# A minibinder on the β-strands of Craniofacial development protein 2-like

A phenylalanine on a β-strand marks this site on Craniofacial development protein 2-like, a protein from Solanaceae. A 64-residue minibinder surrounds it, pairing its third strand with the target's C-terminal region and its fourth with the phenylalanine's own strand, while a helix covers hydrophobic side chains nearby. None of these binders was made or assayed; all structures and binding effects are predictions.

Target sequence: MVRGIPHTDKLFIGGDFNGHIGATSRGYDDVHGGFGFRDRNGGGTSLLDFARAFDLVIANSSFPKKREHLVTFRSSVAETQIDYLLCRKFDKGLCTDCKVIPTEYLLALHKLLVMDLEITRKSATYN

Starting binder: MPISVKKDFVIADVEKGKLRIVMLMSKKGFFFAIIYNPKTKSISIVEFSGDEESFKKFLKRILR

Structure prediction before any mutation:
């Protein structure tokens, strides 16, 4: 049986969720910070529902960025946002930035996704 | 400065109280959870290969 994580510990979740959370937070203001890319799809709705159920926020959606810093996947036929980093809603104030690093040296389909955090003794309150 | 380097991501303690997580390589069916203790600076990493629904069930167990 897996025990719960102490409140003093910080949880960060990441991966390829293969879903589009969309450009706006519509209907998901509690987990989607209002910034994103293109239209929401079923996979994106599934991720947003998951984030809501577990009191998480999507760090990629929390900061205004130009398109090149939002696109996580690029191929010859598509540019999409499908890779995400998440943190606890309680800890969202600790996240100071989240963005894609657009790199031309690596022609990899998935781009580098970076989250910066300032960990303090006291969590910031959202306002 | 403690640095944790995995095939698919890097965790760096850039300076006191500041942390950077970089997802280096992503692939279909790969997920991770990082549990960081800011007091001891210890890092626990859970990597998961499988479908998203299985990952959600796993997280439900550890987040309770």
């Amino acid at each position: 049986m897996v025990r719960g994580i102490p409140h003093t510990d910080k949880l960060f979740i990441g991966g390829d969720f293969n879903g589009h959370i969309g450009a706006t937070s519509r209907g998901y203001d509690d987990v989607h910070g209002g910034f994103g890319f293109r239209d929401r799809n079923g996979g994106g709705t599934s991720l947003l529902d998951f984030a809501r159920a577990f009191d998480l926020v999507i760090a990629n959606s929390s900061f205004p960025k130009k398109r090149e810093h939002l696109v996580t996947f690029r191929s010859s036929v598509a540019e999409t946002q499908i890779d995400y980093l998440l943190c606890r809603k309680f800890d969202k104030g600790l996240c100071t930035d989240c963005k894609v690093i657009p790199t031309e040296y690596l022609l990899a389909l998935h781009k580098l996704l970076v989250m910066d955090l300032e960990i303090t003794r006291k969590s910031a309150t959202y306002n | 400065m403690p640095i944790s380097v995995k095939k698919d991501f890097v965790i760096a303690d850039v300076e006191k109280g500041k942390l950077r997580i970089v997802m280096l390589m992503s692939k279909k069916g790969f997920f991770f959870a990082i549990i960081y203790n800011p007091k001891t600076k210890s890092i626990s990493i859970v990597e998961f290969s499988g479908d998203e629904e299985s990952f959600k069930k796993f997280l439900k167990r550890i987040l309770r």

Every substitution is in the binder. Each mutant is built from and compared with the template, the best design so far, and its substitutions carry forward only if it becomes the new template.

## The helix and the paired strands

The first mutant is Leu24Met/Phe55Ala. Binder Leu24, in the loop after the third strand, rests against target Leu112, while Phe55, in the helix, covers target Ile13 and Phe17. Predicted binding drops. Met24 still meets target Leu112, but Ala55 makes no lasting contact, and binder Ser26 loses its hydrogen bond to target Asp83. Removing a large ring from a hydrophobic patch is the likelier cost.

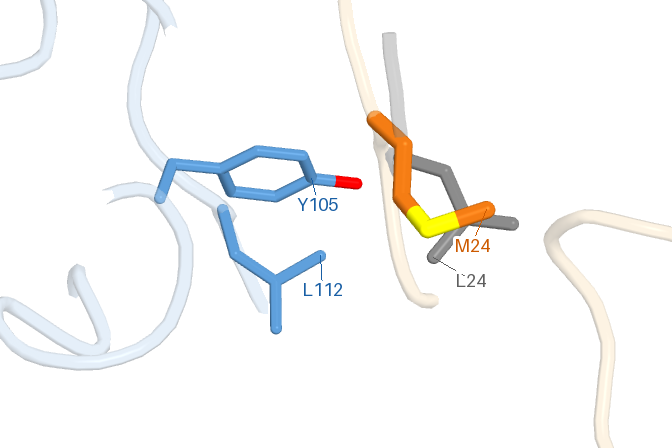
Leu24Met is shown near target Tyr105 and Leu112, with the old side chain gray, the new one orange and target residues blue. These views use one predicted model apiece and draw its polar contacts as dashes; only those that persist from model to model count as bonds in the text.

In Phe32Pro/Arg64Tyr, the fourth strand's Phe32 starts out with a backbone hydrogen bond to target Gly14 and lies against Gly14 and Leu85. The terminal Arg64 only grazes target Gly4. The prediction is for greatly weakened binding relative to the template. No reliable bound structure emerges. Proline lacks both the aromatic ring and an amide hydrogen, so it probably disrupts packing and strand pairing together.

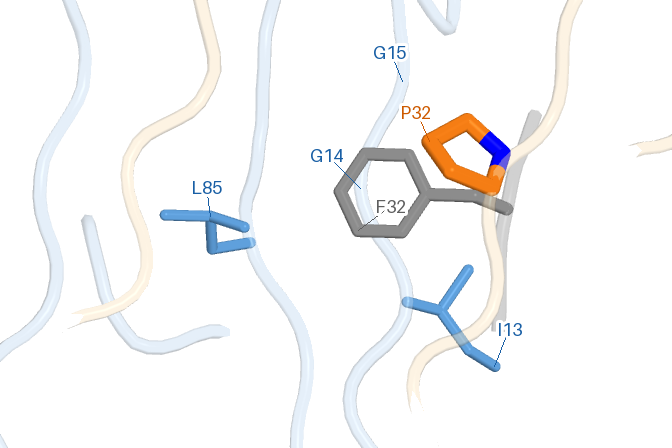
Phe32Pro is shown with target Ile13, Gly14, Gly15 and Leu85.

Next comes Met23Val/Met25Arg/Tyr36Ser. Met23, in the third strand, reaches target Gly14, Gly15, Asp83 and Leu113; the loop residue Met25 has no settled partner; Tyr36, in the fourth strand, leans on target Ile119. With these substitutions, the binder is expected to bind less tightly. Backbone bonds at 23 and 36 survive, but Val23 packs only against target Leu85, Ser36 leaves Ile119, and Arg25 finds no partner. The shorter side chains apparently leave surface uncovered.

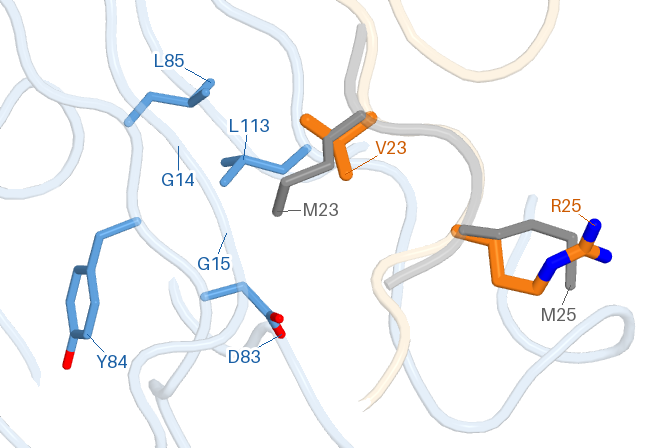
Met23Val and Met25Arg are shown with target Gly14, Gly15, Asp83, Tyr84, Leu85 and Leu113.

Met23Phe/Phe31Arg changes that same Met23 along with Phe31, a fourth-strand residue lying on target Phe17. The pair enhances predicted affinity and becomes the template. Phe23 reaches target Gly15, Asp83 and Leu113, and Arg31 maintains contact with Phe17. Binder Gly29 and Phe30 gain backbone hydrogen bonds to target Asp16. This extended pairing may explain the gain, though neither substitution can be credited alone.

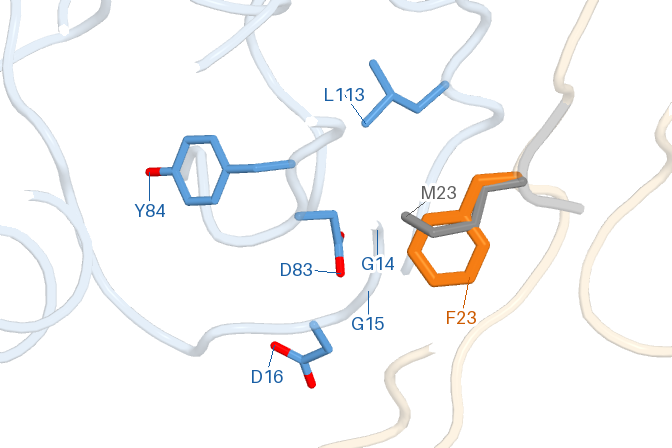
Met23Phe is shown with target Gly14, Gly15, Asp16, Asp83, Tyr84 and Leu113.

Ile35Met/Tyr36Phe alters neighbors in the fourth strand. Ile35 touches target Ile5 and Asp9, while Tyr36 pairs with the backbone of target Lys10 and lies against Lys10 and Ile119. In the model, the mutant seems to leave affinity intact, and the template stands. Met35 merely brushes target Lys10 and Leu11, whereas Phe36 reproduces the tyrosine's contacts, suggesting that the hydroxyl is dispensable.

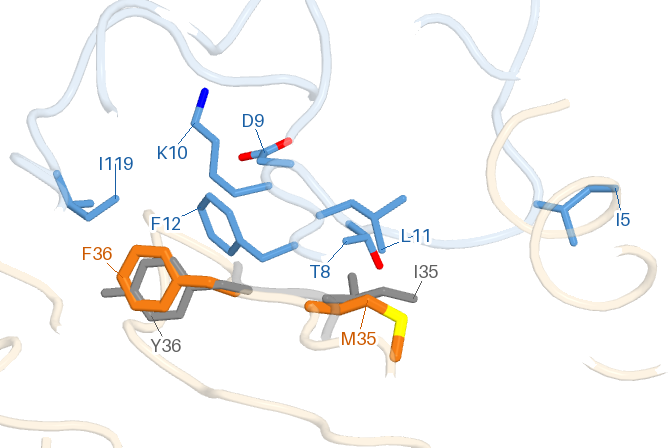
Tyr36Phe and Ile35Met are shown with target Ile5, Thr8, Asp9, Lys10, Leu11, Phe12 and Ile119.

## Along the third and fourth strands

The Lys18Pro/Phe23Thr/Ala33Pro mutant is built from a template in which Lys18, opening the third strand, lies against target Glu118. Phe23 covers target Gly15, Asp83 and Leu113, and the fourth strand's Ala33 skims target Leu11 and Phe12. The mutant is predicted to be much the weaker binder. Pro18 leaves target Glu118, Thr23 shifts to Leu85, and binder Gly17 loses its backbone bond to target Ile119. A proline in each strand plausibly strains the pairing, compounding the lost reach at 23.

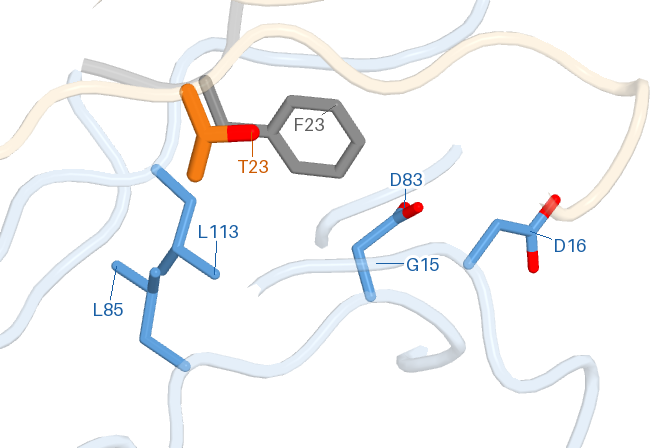
Phe23Thr is shown with target Gly15, Asp16, Asp83, Leu85 and Leu113.

Lys18His/Pro38Val replaces the lysine beside target Glu118 and a loop proline resting on target Thr8. Computed binding falls steeply. The complex cannot be placed with confidence, so no new contacts explain the result. Histidine is shorter than lysine and mostly uncharged, which may suit an acidic neighbor less well.

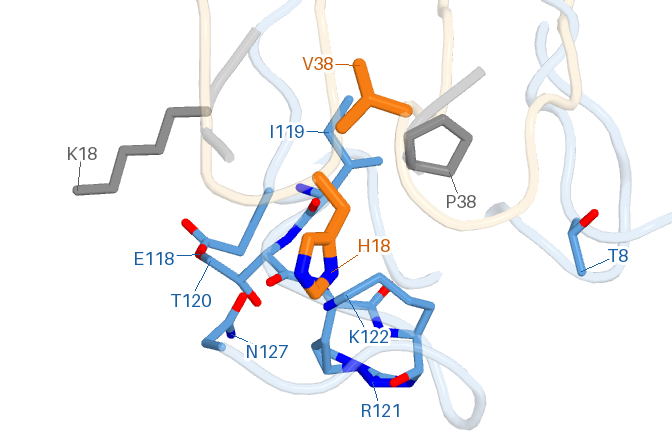
Pro38Val and Lys18His are laid onto the template's pose beside target Thr8, Glu118, Ile119, Thr120, Arg121, Lys122 and Asn127.

Lys18His/Ile34Leu couples the same lysine substitution with a change at Ile34, which meets target Phe12 through both its side chain and a backbone hydrogen bond. The predicted result is severely weakened binding. Again there is no dependable pose. Suspicion falls on the shared His18, although leucine also favors strands less than isoleucine does.

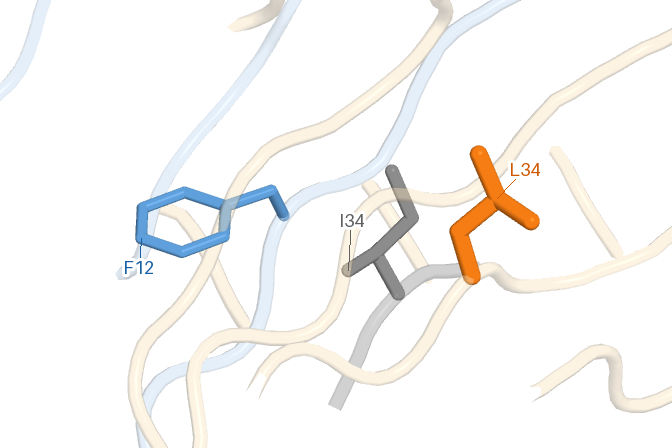
Ile34Leu is laid onto the template's pose beside target Phe12.

In Leu19Pro/Arg31Ile/Ile35Met, the outgoing Leu19 of the third strand contacts target Phe12, Leu117 and Ile119. Arg31 lies on target Phe17, and Ile35 on Ile5 and Asp9. With these changes, the binder is expected to bind far less tightly. Pro19 retains only target Leu117, and binder Gly17 loses its bond to Ile119. Ile31 and Met35 still touch target Phe17 and Ile5, respectively. Since Met35 was tolerated earlier, proline's disturbance of the hydrophobic cluster is the leading explanation.

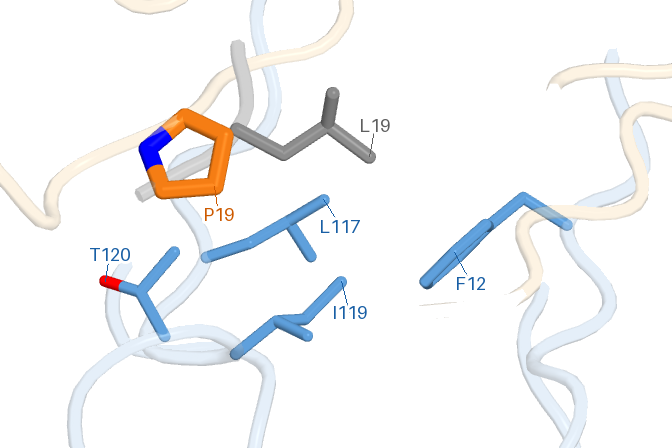
Leu19Pro is shown with target Phe12, Leu117, Ile119 and Thr120.

## The flanking loops and their neighbors

Lys16Asp/Met25Leu changes the loops at either end of the third strand. Lys16 grazes target Glu118 and Thr120, and Met25 has no persistent contact. The substitutions enhance modelled affinity, giving a new template. Asp16 stays clear of the target, but Leu25 settles among target Thr72, Asp83, Lys111, Leu112 and Leu113 and forms a backbone hydrogen bond with Lys111. Anchoring this loop probably helps, though an indirect effect of Asp16 remains possible.

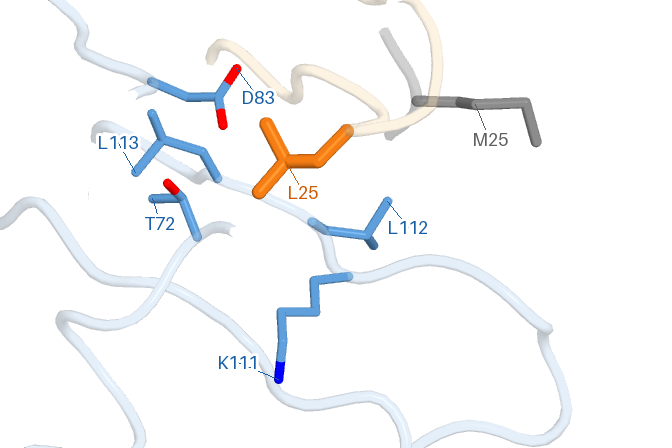
Met25Leu is shown with target Thr72, Asp83, Lys111, Leu112 and Leu113.

Lys18Leu/Arg20Leu/Phe30Tyr follows. Lys18 adjoins target Glu118; Arg20, also in the third strand, lies on target Val114 and forms a salt bridge with Asp116; Phe30 pairs with the backbone of target Asp16. The combination seems, by computation, to diminish affinity sharply. Tyr30 preserves its bond, but Leu18 turns to target Leu117, Leu20 makes only glancing contact, and binder Gly17 releases target Ile119. This acidic stretch of the target evidently prefers positive partners.

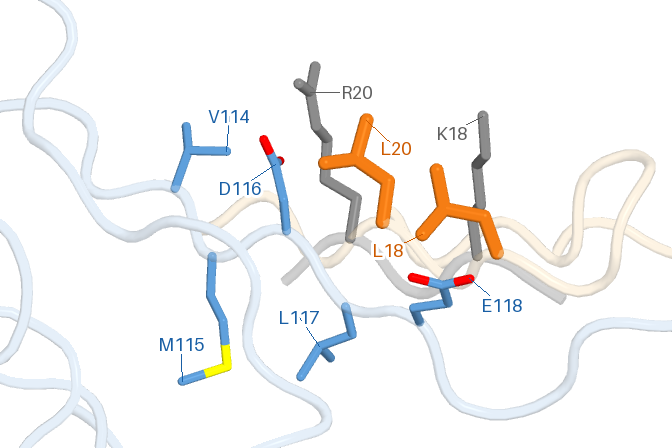
Arg20Leu and Lys18Leu are shown with target Val114, Met115, Asp116, Leu117 and Glu118.

Leu24Val/Arg31Phe is built from a template whose Leu24 touches target His110 and Leu112, and whose Arg31 lies on target Phe17 and hydrogen-bonds to the Asp16 backbone. The mutant is predicted to be neither stronger nor weaker, and is set aside. Val24 keeps the leucine's partners, while Phe31 packs against target Asp16 and Phe17. Ring packing may make up for the lost hydrogen bond.

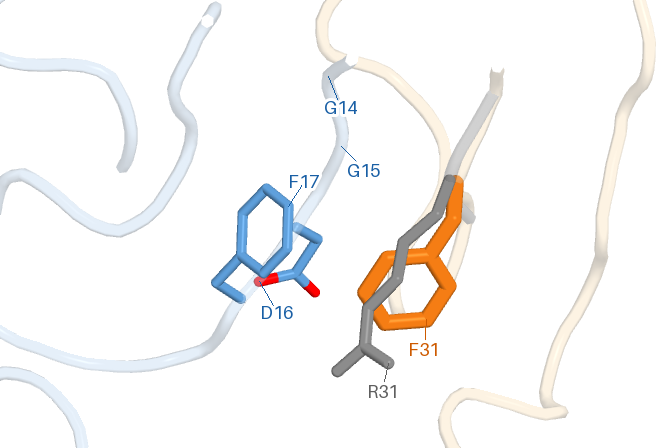
Arg31Phe is shown with target Gly14, Gly15, Asp16 and Phe17.

Pro38Tyr/Leu63Ile replaces the proline on target Thr8 and a helix leucine against target Leu11 and Phe54. Predicted binding stays level, so the template is retained. Ile63 fills the leucine's role, Tyr38 extends to target Lys10 and Ile119, and binder Asn37 gains a hydrogen bond to target Asp9. These added contacts bring no evident net benefit.

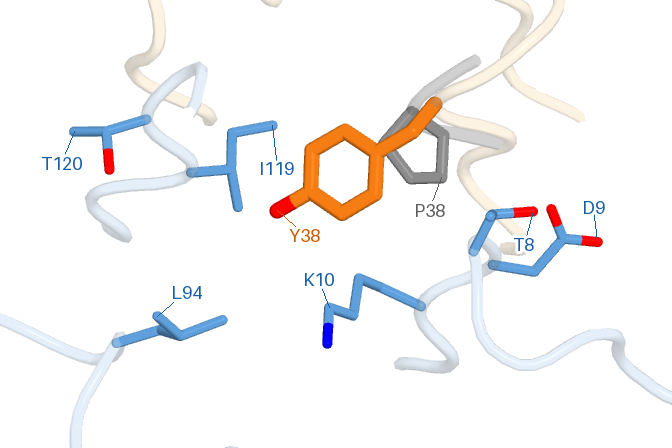
Pro38Tyr is shown with target Thr8, Asp9, Lys10, Leu94, Ile119 and Thr120.

Phe23Thr/Ala33Pro/Pro38Val alters the ring over target Gly15, Asp83 and Leu113, the alanine skimming target Leu11 to Ile13, and the proline on target Thr8. The calculation gives greatly weakened binding. Thr23 again shifts to target Leu85, despite adding a hydrogen bond to the Leu113 backbone, and binder Leu25 loses its bond to target Lys111. Pro33 remains marginal, and Val38 adds target Lys10. Thr23 and Pro33 have now fared badly together without Pro18, but their effects cannot be separated.

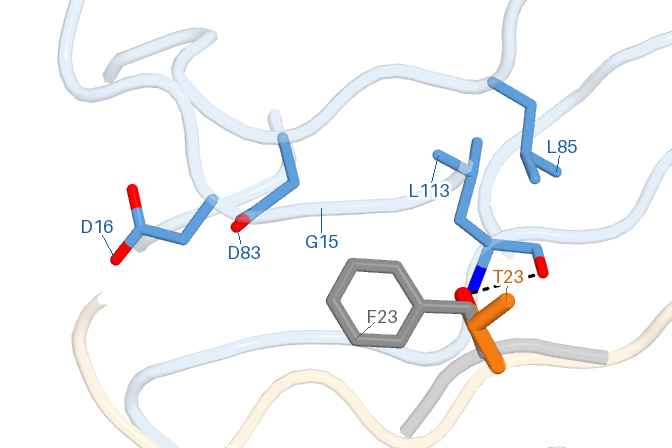
Phe23Thr is shown with target Gly15, Asp16, Asp83, Leu85 and Leu113.

## The charged residues and the strand core

In Lys18His/Pro38His/Arg61Leu, the original residues touch target Glu118, Thr8 and, from the helix, Val2, respectively. With these substitutions, the binder is expected to bind much less tightly. No trustworthy complex is obtained. Every mutant carrying His18 has behaved this way, which implicates that substitution without isolating it.

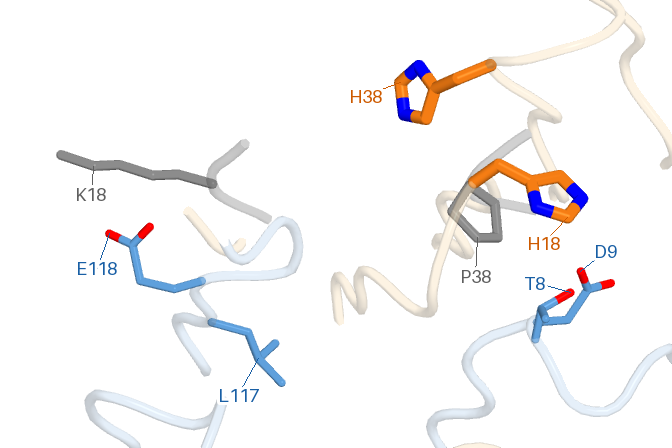
Pro38His and Lys18His are laid onto the template's pose beside target Thr8, Asp9, Leu117 and Glu118.

Arg20Asp/Leu24Ala replaces the arginine bridged to target Asp116 and the leucine against target His110 and Leu112. The pair reduces predicted affinity. Asp20 puts a negative charge close to target Asp116, and Ala24 scarcely reaches Lys111 and Leu112. Trading attraction for repulsion is the probable main cost.

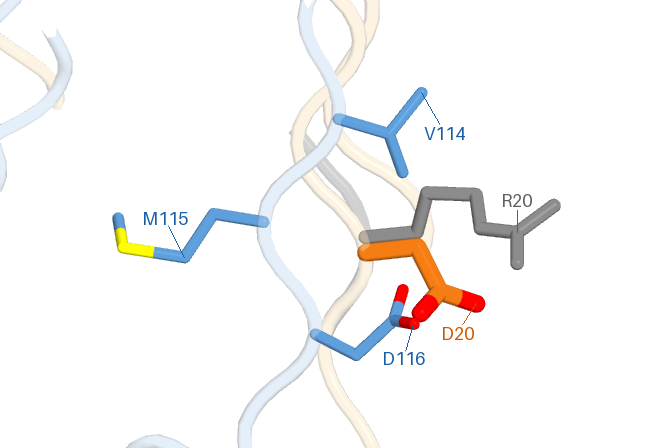
Arg20Asp is shown with target Val114, Met115 and Asp116.

Phe23Met/Leu24Lys/Ser54Thr changes the ring over target Gly15, Asp83 and Leu113, the same loop leucine, and a helix serine with no regular target contact. In the model, the combination seems to enhance affinity, and it becomes the template. Met23 keeps the ring's partners and adds target Leu85, while binder Ser26 regains its hydrogen bond to target Asp83. Lys24 only brushes target Leu112, Thr54 remains unengaged, and binder Leu25 loses contacts. Methionine's flexibility may help, but phenylalanine also featured in an improvement, so the contacts do not settle the cause.

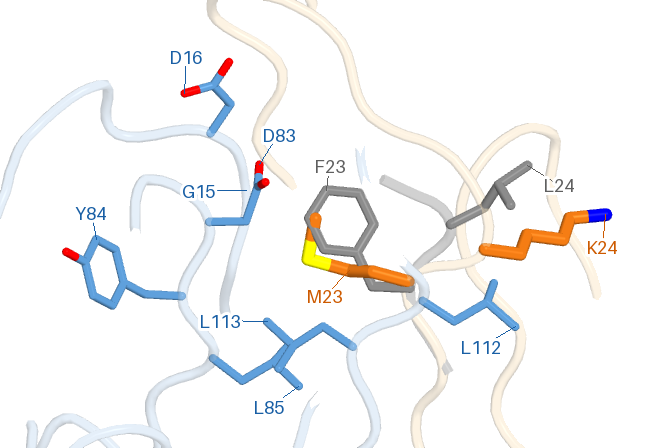
Phe23Met and Leu24Lys are shown with target Gly15, Asp16, Asp83, Tyr84, Leu85, Leu112 and Leu113.

Met23Ile/Arg31Pro is built from this template, replacing the restored methionine and the arginine that engages target Asp16 and Phe17. It is predicted to be a far weaker binder. Ile23 holds target Leu85 and Leu113 but loses Gly15 and Asp83, as valine and threonine did. Pro31 makes little contact, and binder Phe30 loses its backbone bond to target Asp16. Reduced reach and disturbed pairing probably both contribute.

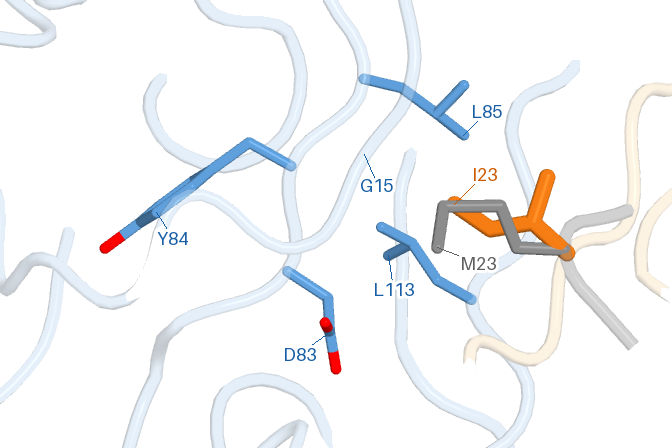
Met23Ile is shown with target Gly15, Asp83, Tyr84, Leu85 and Leu113.

In Ile21Tyr/Lys24Glu/Ile35Phe, the third strand's Ile21 initially lies on target Phe12 and pairs with the Met115 backbone. Lys24 brushes target Leu112, and Ile35 touches Ile5 and Asp9. Predicted binding drops sharply. Tyr21 spreads onto target Met115 and Leu117, Glu24 meets Leu112, and Phe35 meets Ile5 and Leu11. Binder Leu19, however, loses its packing against target Phe12 and Leu117, suggesting that the tyrosine crowds it out.

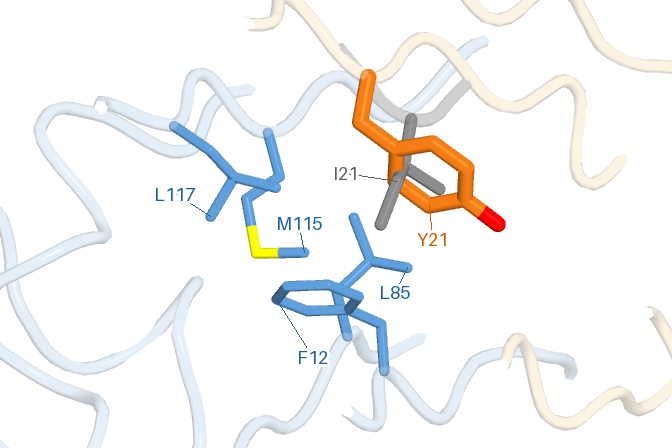
Ile21Tyr is shown with target Phe12, Leu85, Met115 and Leu117.

## The assembled interface

The best design is the template established by Phe23Met/Leu24Lys/Ser54Thr. Relative to the start it carries Lys16Asp/Leu24Lys/Met25Leu/Phe31Arg/Ser54Thr, with methionine back at 23. It is predicted to bind far better than the starting binder, through a confidently modelled interface.

Final binder: MPISVKKDFVIADVEDGKLRIVMKLSKKGFRFAIIYNPKTKSISIVEFSGDEETFKKFLKRILR

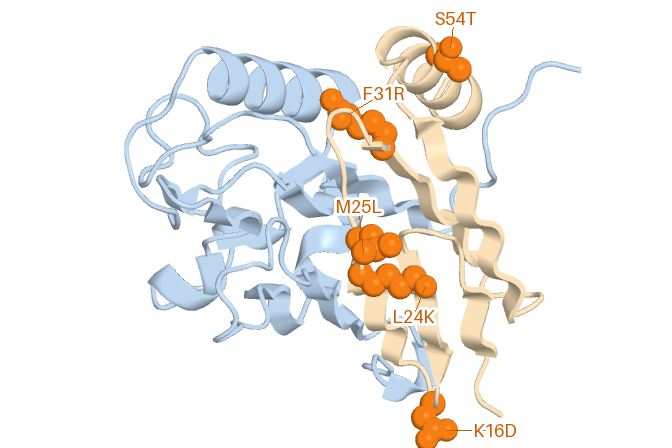
The final complex is shown with the target pale blue, the binder pale orange and side chains that differ from the start as orange spheres.

The predictions favor unbroken backbone pairing: binder positions 17, 19, 21 and 23 with target Ile119, Leu117, Met115 and Leu113, and binder positions 30, 32, 34 and 36 with target Asp16, Gly14, Phe12 and Lys10. Around target Phe12 they favor the aliphatic binder residues Leu19, Ile21 and Ile34. Binder position 23 suits methionine or phenylalanine, which reach target Gly15 and Asp83, and rings are favored at binder 32 and 36. Binder Lys18 and Arg20 complement target Glu118 and Asp116, while the helix presents hydrophobic Phe55, Leu59, Ile62 and Leu63 to the patch of target Ile5, Leu11, Ile13, Phe50 and Phe54.

Binder positions 24 and 38 allow some variety, 31 accepts arginine or phenylalanine, and Leu25 accompanies a gain although its contacts do not persist. Because substitutions came in groups, each preference is an inference. The predictions argue against proline in the paired strands, β-branched residues at 23, loss of positive charge at 18 or 20, a bulky ring at 21 and a small side chain at 55.